# Substitutions in an antibody Fv directed at a bacterial DUF3006 protein

A loop isoleucine, set among glycines and glutamates, distinguished the site on the target, a bacterial DUF3006 domain-containing protein. All structures and binding changes were computed, and none was confirmed by measurement.

Target sequence: MSEHEFEVWVVDSVGDGIAVLVEEGDEELPSLIEMSADLLGSVAIEGAVLVVPLGEIGEPLWDKAKRNLDREQALKAEAERMLDRLQKRDPGGDIAL

Starting Fv: VH: QVQLQESGPGLVKPSETLSLTCTVSGFSVSDFYLHWVRQAPGKGLEWLGVIRPSGSTLYNTPFTSRLTISVDTSKNQFSLKLSSVTAADTAVYYCARFSGRGSDHWGQGTLVTVSS VL: EIVLTQSPDFQSVTPKEKVTITCRASQSVRPFLHWYQQKPDQSPKLLIKHAAVRMSGIPSRFSGSGSGTDFTLTINSLEAEDAATYYCQQRYIGQITFGQGTKLEIK

The two are predicted to dock like this:
Amino acid sequence: MSEHEFEVWVVDSVGDGIAVLVEEGDEELPSLIEMSADLLGSVAIEGAVLVVPLGEIGEPLWDKAKRNLDREQALKAEAERMLDRLQKRDPGGDIAL
Amino acid sequence: QVQLQESGPGLVKPSETLSLTCTVSGFSVSDFYLHWVRQAPGKGLEWLGVIRPSGSTLYNTPFTSRLTISVDTSKNQFSLKLSSVTAADTAVYYCARFSGRGSDHWGQGTLVTVSS
Amino acid sequence: EIVLTQSPDFQSVTPKEKVTITCRASQSVRPFLHWYQQKPDQSPKLLIKHAAVRMSGIPSRFSGSGSGTDFTLTINSLEAEDAATYYCQQRYIGQITFGQGTKLEIK
Repeated sequence: MSEHEFEVWVVDSVGDGIAVLVEEGDEELPSLIEMSADLLGSVAIEGAVLVVPLGEIGEPLWDKAKRNLDREQALKAEAERMLDRLQKRDPGGDIAL
Repeated sequence: QVQLQESGPGLVKPSETLSLTCTVSGFSVSDFYLHWVRQAPGKGLEWLGVIRPSGSTLYNTPFTSRLTISVDTSKNQFSLKLSSVTAADTAVYYCARFSGRGSDHWGQGTLVTVSS
Repeated sequence: EIVLTQSPDFQSVTPKEKVTITCRASQSVRPFLHWYQQKPDQSPKLLIKHAAVRMSGIPSRFSGSGSGTDFTLTINSLEAEDAATYYCQQRYIGQITFGQGTKLEIK
């Protein structure tokens, strides 16, 4: 199954029944959408990396999204390495995102 | 930057084949779902069909017998052919990428007039 | 086929007023309903995705709501540049369909 049949999204936050999703991919412009957490069901978890299959016309099939736990761990480890590098360069403790 | 641009003849005779090409930049035609949409003068938008990264197509029901969408990977283009045209096929034709990679992208549109 | 029916077909409105456009789907499209704006001689421009998600660069006066079969686009304080035709679009089941359009004019 090729990468062109799926989209990858990160659950940035979940609150008040709303999930905020950020598309993982090319960095031309950040893609951010909000949707009902109910549509995602059990995968509406902050920090989850979702693999979302595409349908017949290229529409994301959100109700078939699944977590990629390996990718979640990889992103977490990458963020920890980046934070460590920033703290070594700026020991004042200010980390800007 | 993602860009799409339609090209082709602006005038087509009845019963002939309307043929248009969409040239894209900023992405590969083989990586995305790519669509054709048209709009008759003074009328609304009408979806014609899609070509998938696999090369397979899906056409809107009224057009299944007359419409062909194809891709030319070497030129980074995809094309529309609509056979047996009548005056009812006079419209502005748009190519588009509707993929859920954030944004929708449309070409600027090209008017095709079907007239003898 | 999923049919989208917009209301009204046409409306003449005064600047600063609130405008409400509705779109009714012949069957549920969940939240997979999108709103486009089209100005004369221009390509359609996506305003709202998934019923309520405003696209980057779209003014906050535009908002969308709804789920299932009944959807609304609201322009909360109309400006002169908002004169355009507005379309709803669904991409839920196997085909893309558009509403017939709603044309807004400024009084």

Binder residues are marked HC (heavy chain) or LC (light chain) and numbered sequentially along each chain; unmarked residues are the target's. Initially, HC Tyr33, HC His35, HC Trp47, HC Val50 and LC Ile96 surrounded that isoleucine, Ile57, while HC CDR3 reached Glu7 and Glu23. Each mutant was compared with the best design so far, termed the working design.

## 1. HC 33 and 100

Changing HC tyrosine 33 to phenylalanine and HC glycine 100 to asparagine was predicted to improve binding. HC Phe33 still lay against Leu54, Ile57 and Gly58, but gave up Glu56 and a hydrogen bond to the Gly55 backbone. Where glycine had offered Glu7 only a backbone hydrogen bond, HC Asn100 bonded to Glu7 and the Gly58 backbone and packed against Glu7 and Pro60. These gains plausibly outweighed the losses, which included HC His35 packing with Ile57 and LC Val53 with Ile33. Both substitutions were kept.

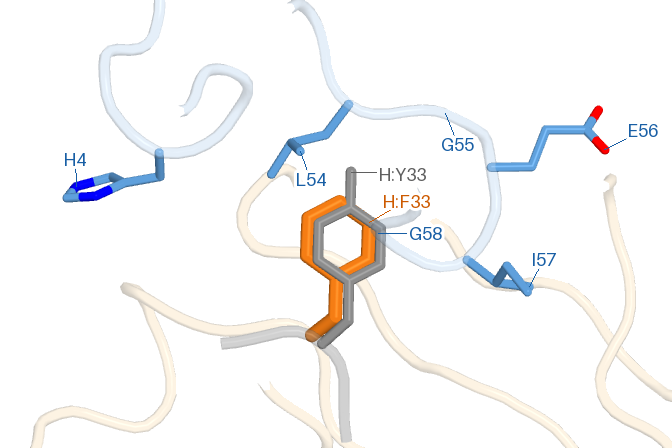
HC tyrosine 33 (gray) to phenylalanine (orange), with target Leu54, Gly55, Ile57 and Gly58 (blue). In every panel, a dashed line is a polar contact in that particular model; the text follows the consensus of the predictions, so the two can differ.

## 2. HC 33 and 100

The mutant carrying HC phenylalanine 33 to isoleucine and HC asparagine 100 to methionine was modelled as a severely compromised binder. It could not be placed reliably on the target. Removing both the ring beside Ile57 and the amide bonded to Glu7 was a likely cause.

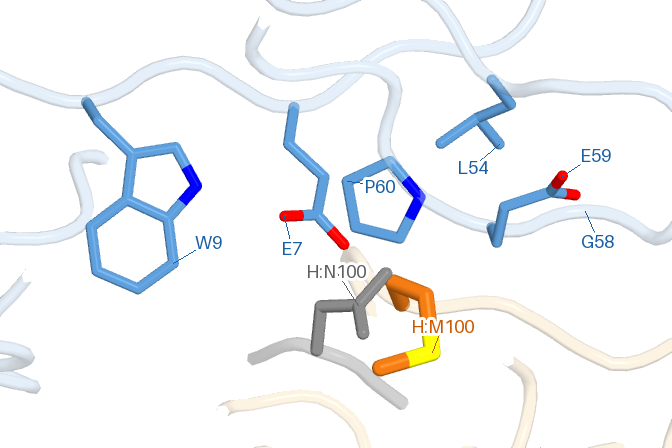
HC asparagine 100 to methionine, with target Glu7, Gly58 and Pro60.

## 3. HC 31, 58 and 100

For HC aspartate 31 to threonine, HC leucine 58 to isoleucine and HC asparagine 100 to valine, the prediction was much looser binding. No dependable complex emerged. HC Asp31 had hydrogen-bonded to His4, whereas HC Leu58 had only grazed the target. Valine cannot reproduce the side-chain hydrogen bonding of HC Asn100, which may have contributed.

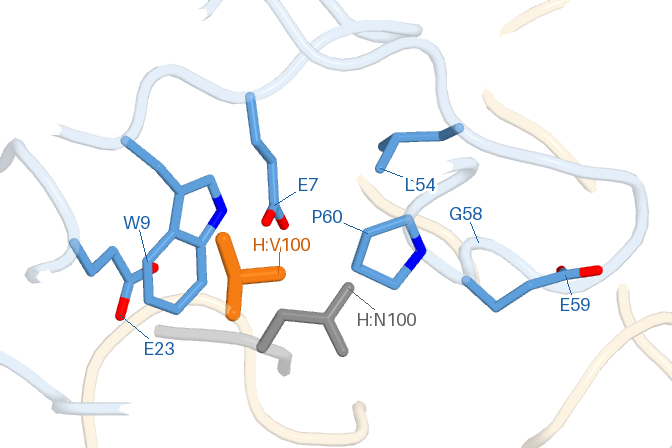
HC asparagine 100 to valine, superimposed on the earlier pose, with target Glu7 and Pro60.

## 4. HC 31 and LC 93

With HC aspartate 31 to glutamine and LC isoleucine 93 to valine, the Fv was expected to bind about as tightly as before. HC Gln31 stayed against His4 without the hydrogen bond, suggesting that this bond mattered little. Either residue at LC 93 merely brushed Glu59. Neither substitution was kept.

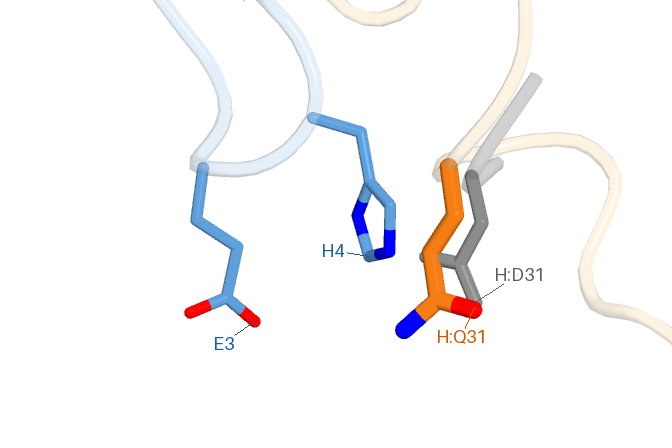
HC aspartate 31 to glutamine, with target Glu3 and His4.

## 5. HC 35 and 101, LC 94

HC histidine 35 to isoleucine, HC arginine 101 to asparagine and LC glycine 94 to arginine together gave a far looser predicted binder. Its orientation was uncertain. HC Arg101 had formed a salt bridge with Glu23 and a hydrogen bond to the Glu24 backbone, and asparagine lacks its charge and reach. The backbone bond from LC Gly94 to Glu59 may also have suffered, whereas HC His35 had scarcely reached Ile57.

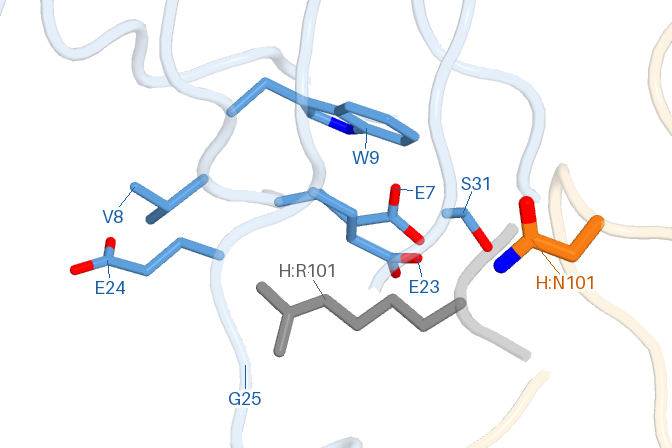
HC arginine 101 to asparagine, superimposed on the earlier pose, with target Glu23 and Glu24.

## 6. LC 30 and 94

Introducing LC arginine 30 to tyrosine and LC glycine 94 to leucine was predicted to weaken binding greatly. The original residues had contacted Leu39 and Glu59, respectively. Leucine might have crowded the target loop or disfavored a backbone conformation open to glycine, but no trustworthy structure was available to check this.

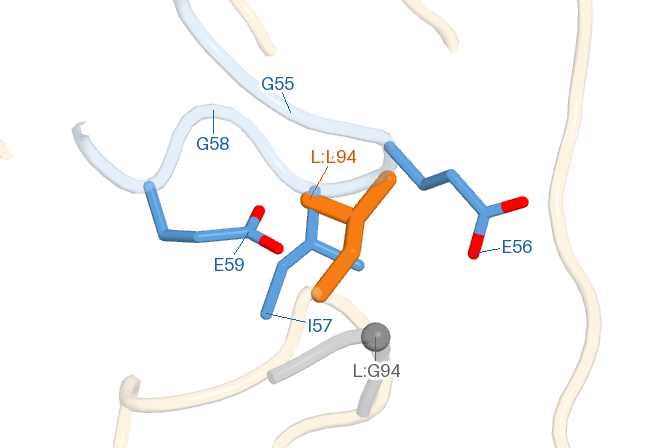
LC glycine 94 to leucine, superimposed on the earlier pose, with target Ile57 and Glu59.

## 7. HC 100, LC 32 and 92

The mutant combining HC asparagine 100 to tyrosine, LC phenylalanine 32 to valine and LC tyrosine 92 to arginine was modelled as a much poorer binder. Its placement was unresolved. It lacked both the amide facing Glu7 and the LC ring that had rested on Trp62, either of which could have mattered. LC Tyr92 had only skimmed Glu59.

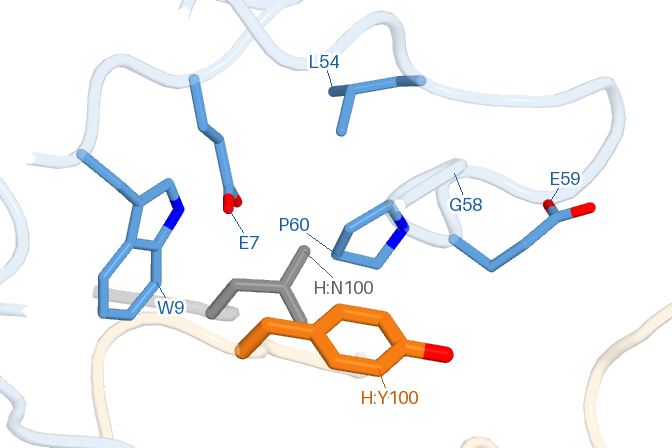
HC asparagine 100 to tyrosine, with target Glu7, Trp9 and Pro60.

## 8. HC 33 and 100, LC 94

For HC phenylalanine 33 to tyrosine, HC asparagine 100 to glycine and LC glycine 94 to serine, computed binding was looser. The HC reversions restored the hydrogen bond to Gly55 but removed the asparagine's contacts with Gly58 and Pro60. LC Ser94 also lost the backbone bond to Glu59, so the decline could not be assigned to the reversions alone.

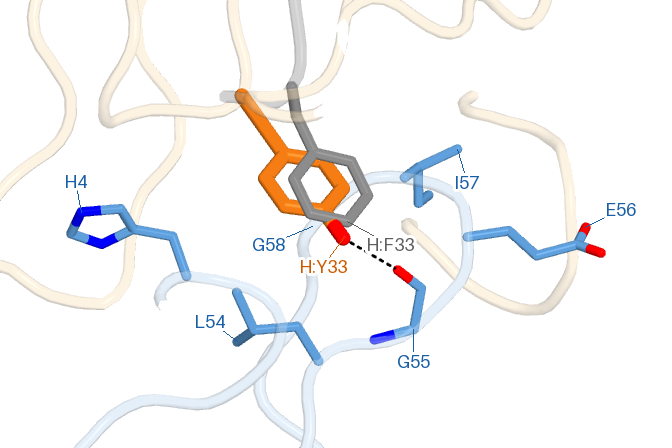
HC phenylalanine 33 to tyrosine, with target Leu54, Gly55 and Ile57.

## 9. HC 58 and LC 53

With HC leucine 58 to histidine and LC valine 53 to threonine, the Fv was expected to bind more tightly. Leucine had hardly engaged Glu56, whereas HC His58 packed against it and formed a hydrogen bond, a plausible advantage beside a carboxylate. LC 53 remained in marginal contact with Leu32. Elsewhere, HC Phe33, HC Pro53 and HC Ser54 gained contacts with Glu5, while HC Arg52 released the Glu56 backbone. This mutant became the working design.

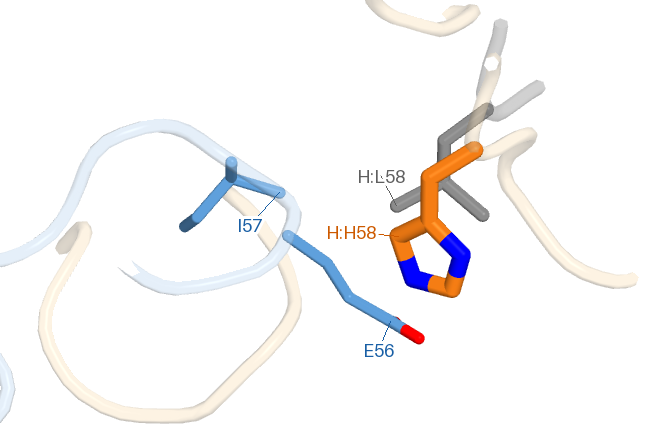
HC leucine 58 to histidine, with target Glu56 and Ile57.

## 10. HC 33 and LC 91

HC phenylalanine 33 to valine and LC arginine 91 to valine yielded a far weaker predicted binder. No reliable arrangement was found. Valine was probably too small to cover Glu5, Leu54, Ile57 and Gly58 as the ring had. LC Arg91 had made little direct contact, although its charge near Glu59 may have helped.

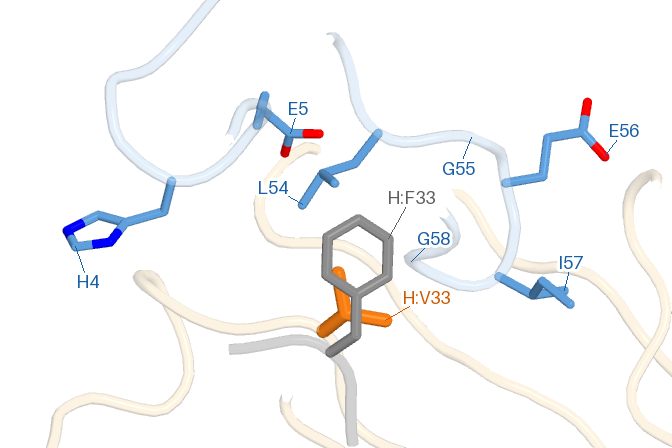
HC phenylalanine 33 to valine, with target Glu5, Leu54 and Ile57.

## 11. HC 33 and 54, LC 92

Changing HC phenylalanine 33 to leucine, HC serine 54 to asparagine and LC tyrosine 92 to arginine sharply weakened predicted binding. Of the ring's partners, HC Leu33 retained only Ile57, suggesting that hydrophobicity alone could not replace a flat aromatic surface. HC Asn54 lost the serine's hydrogen bonds to Glu5, and LC 92 remained peripheral. HC Pro53 also left Glu5, and HC Asp31 no longer bonded to His4.

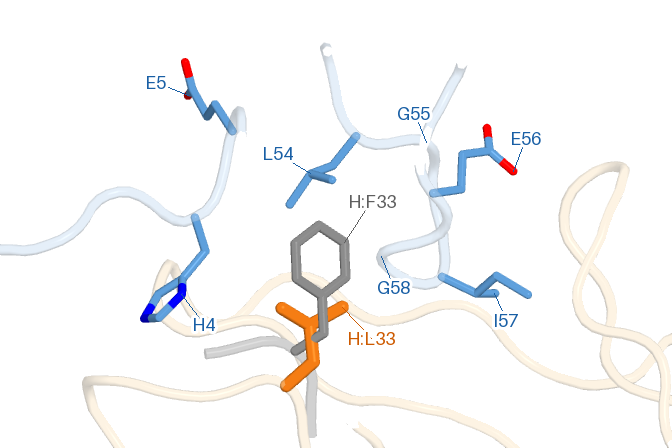
HC phenylalanine 33 to leucine, with target Leu54, Ile57 and Gly58.

## 12. HC 58 and 101, LC 91

The mutant bearing HC histidine 58 to glutamine, HC arginine 101 to glutamine and LC arginine 91 to leucine was modelled as a greatly impaired binder. Its contacts, including any with Glu56, could not be established. HC Arg101 had lain along Glu7 and Trp9 while pairing with Glu23, and removing both arginines probably reduced attraction to this acidic surface.

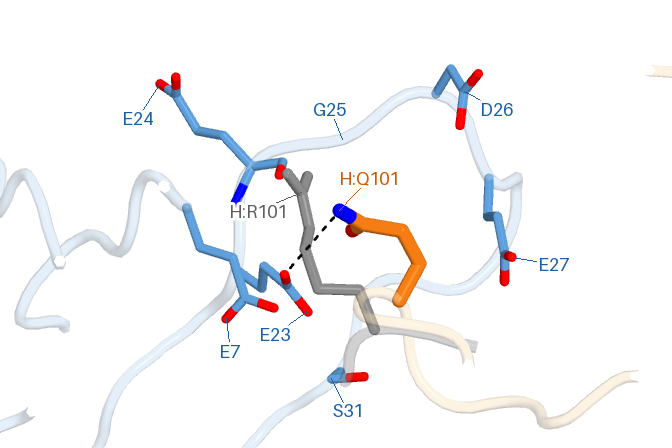
HC arginine 101 to glutamine, with target Glu7, Glu23 and Glu24.

## 13. HC 35 and 54

For HC histidine 35 to isoleucine and HC serine 54 to arginine, the prediction was looser binding. Despite its complementary charge, HC Arg54 only rested against Glu5, where serine had formed hydrogen bonds. HC Ile35 lost the histidine's faint contact with Ile57. HC His58 gained packing with Ile57, but HC Asp31 parted from His4 and HC Phe33 from Glu5.

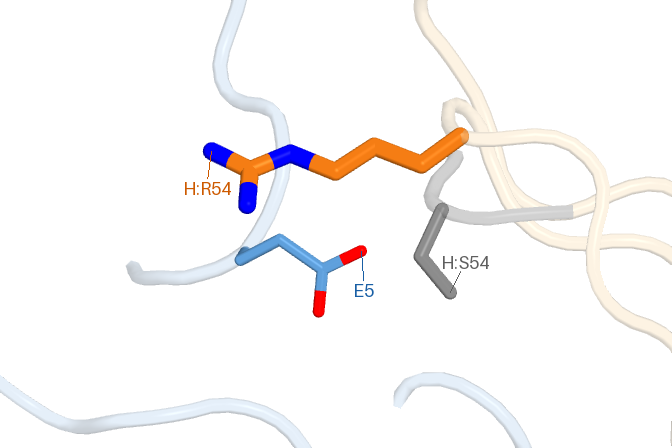
HC serine 54 to arginine, with target Glu5.

## 14. HC 31 and 52

With HC aspartate 31 to serine and HC arginine 52 to tyrosine, the Fv was expected to bind far less tightly. The complex was too uncertain to interpret. Since mutant 4 had tolerated losing the hydrogen bond to His4, the likelier cause was replacing HC Arg52, which had formed a salt bridge with Glu5.

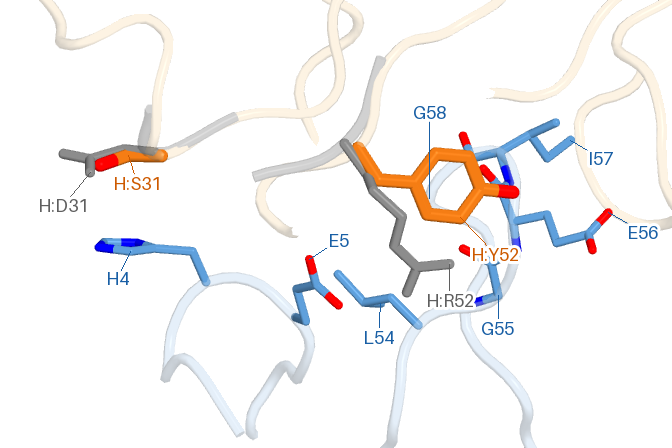
HC arginine 52 to tyrosine and HC aspartate 31 to serine, superimposed on the earlier pose, with target His4 and Glu5.

## 15. HC 32 and 58, LC 30

HC phenylalanine 32 to tyrosine, HC histidine 58 to asparagine and LC arginine 30 to glutamate produced a tighter predicted binder than the working design. HC Asn58 kept a hydrogen bond to Glu56 without the histidine's packing, LC Glu30 lost the arginine's contact with Leu39, and neither residue at HC 32 engaged the target consistently. The contacts did not explain the gain. All three substitutions were kept.

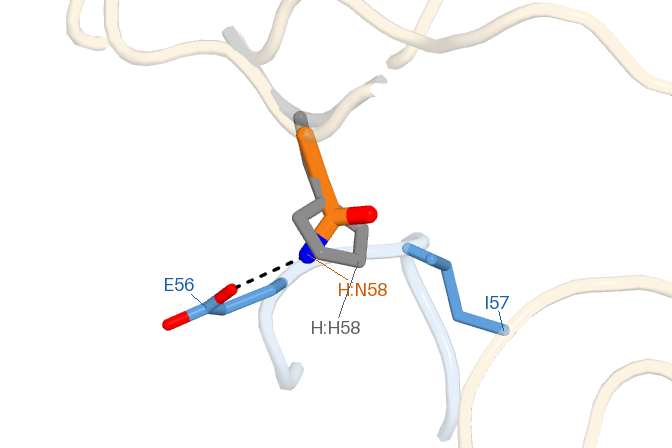
HC histidine 58 to asparagine, with target Glu56 and Ile57.

## Final design and preferences of the site

Mutant 15 was the best design overall: VH: QVQLQESGPGLVKPSETLSLTCTVSGFSVSDYFLHWVRQAPGKGLEWLGVIRPSGSTNYNTPFTSRLTISVDTSKNQFSLKLSSVTAADTAVYYCARFSNRGSDHWGQGTLVTVSS VL: EIVLTQSPDFQSVTPKEKVTITCRASQSVEPFLHWYQQKPDQSPKLLIKHAATRMSGIPSRFSGSGSGTDFTLTINSLEAEDAATYYCQQRYIGQITFGQGTKLEIK

It differed from the start by HC Tyr32, HC Phe33, HC Asn58, HC Asn100, LC Glu30 and LC Thr53. Its predicted binding was far better than the starting Fv's, and its interface was modelled with moderate confidence.

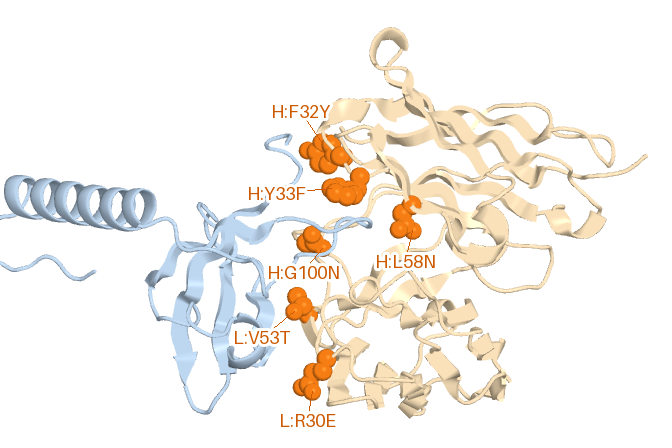
The final complex, with the target pale blue, the binder pale orange and side chains differing from the start as orange spheres.

The predictions favored hydrophobic packing surrounded by polar partners for the target's glutamates. An aromatic ring at HC 33 joined HC Trp47 and HC Val50 around Ile57, while LC Phe32 covered Ile33, Met35, Leu39 and Trp62. The preferred polar residues were asparagine at HC 100 for Glu7, arginine at HC 101 for Glu23, arginine at HC 52 and serine at HC 54 for Glu5, and histidine or asparagine at HC 58 for Glu56.

The predictions disfavored mutants with aliphatic residues at HC 33, larger side chains at HC 54 or LC Gly94, or replacements of HC Arg52, HC Asn100 or HC Arg101. Because every mutant combined substitutions, these preferences for individual positions remained inferences.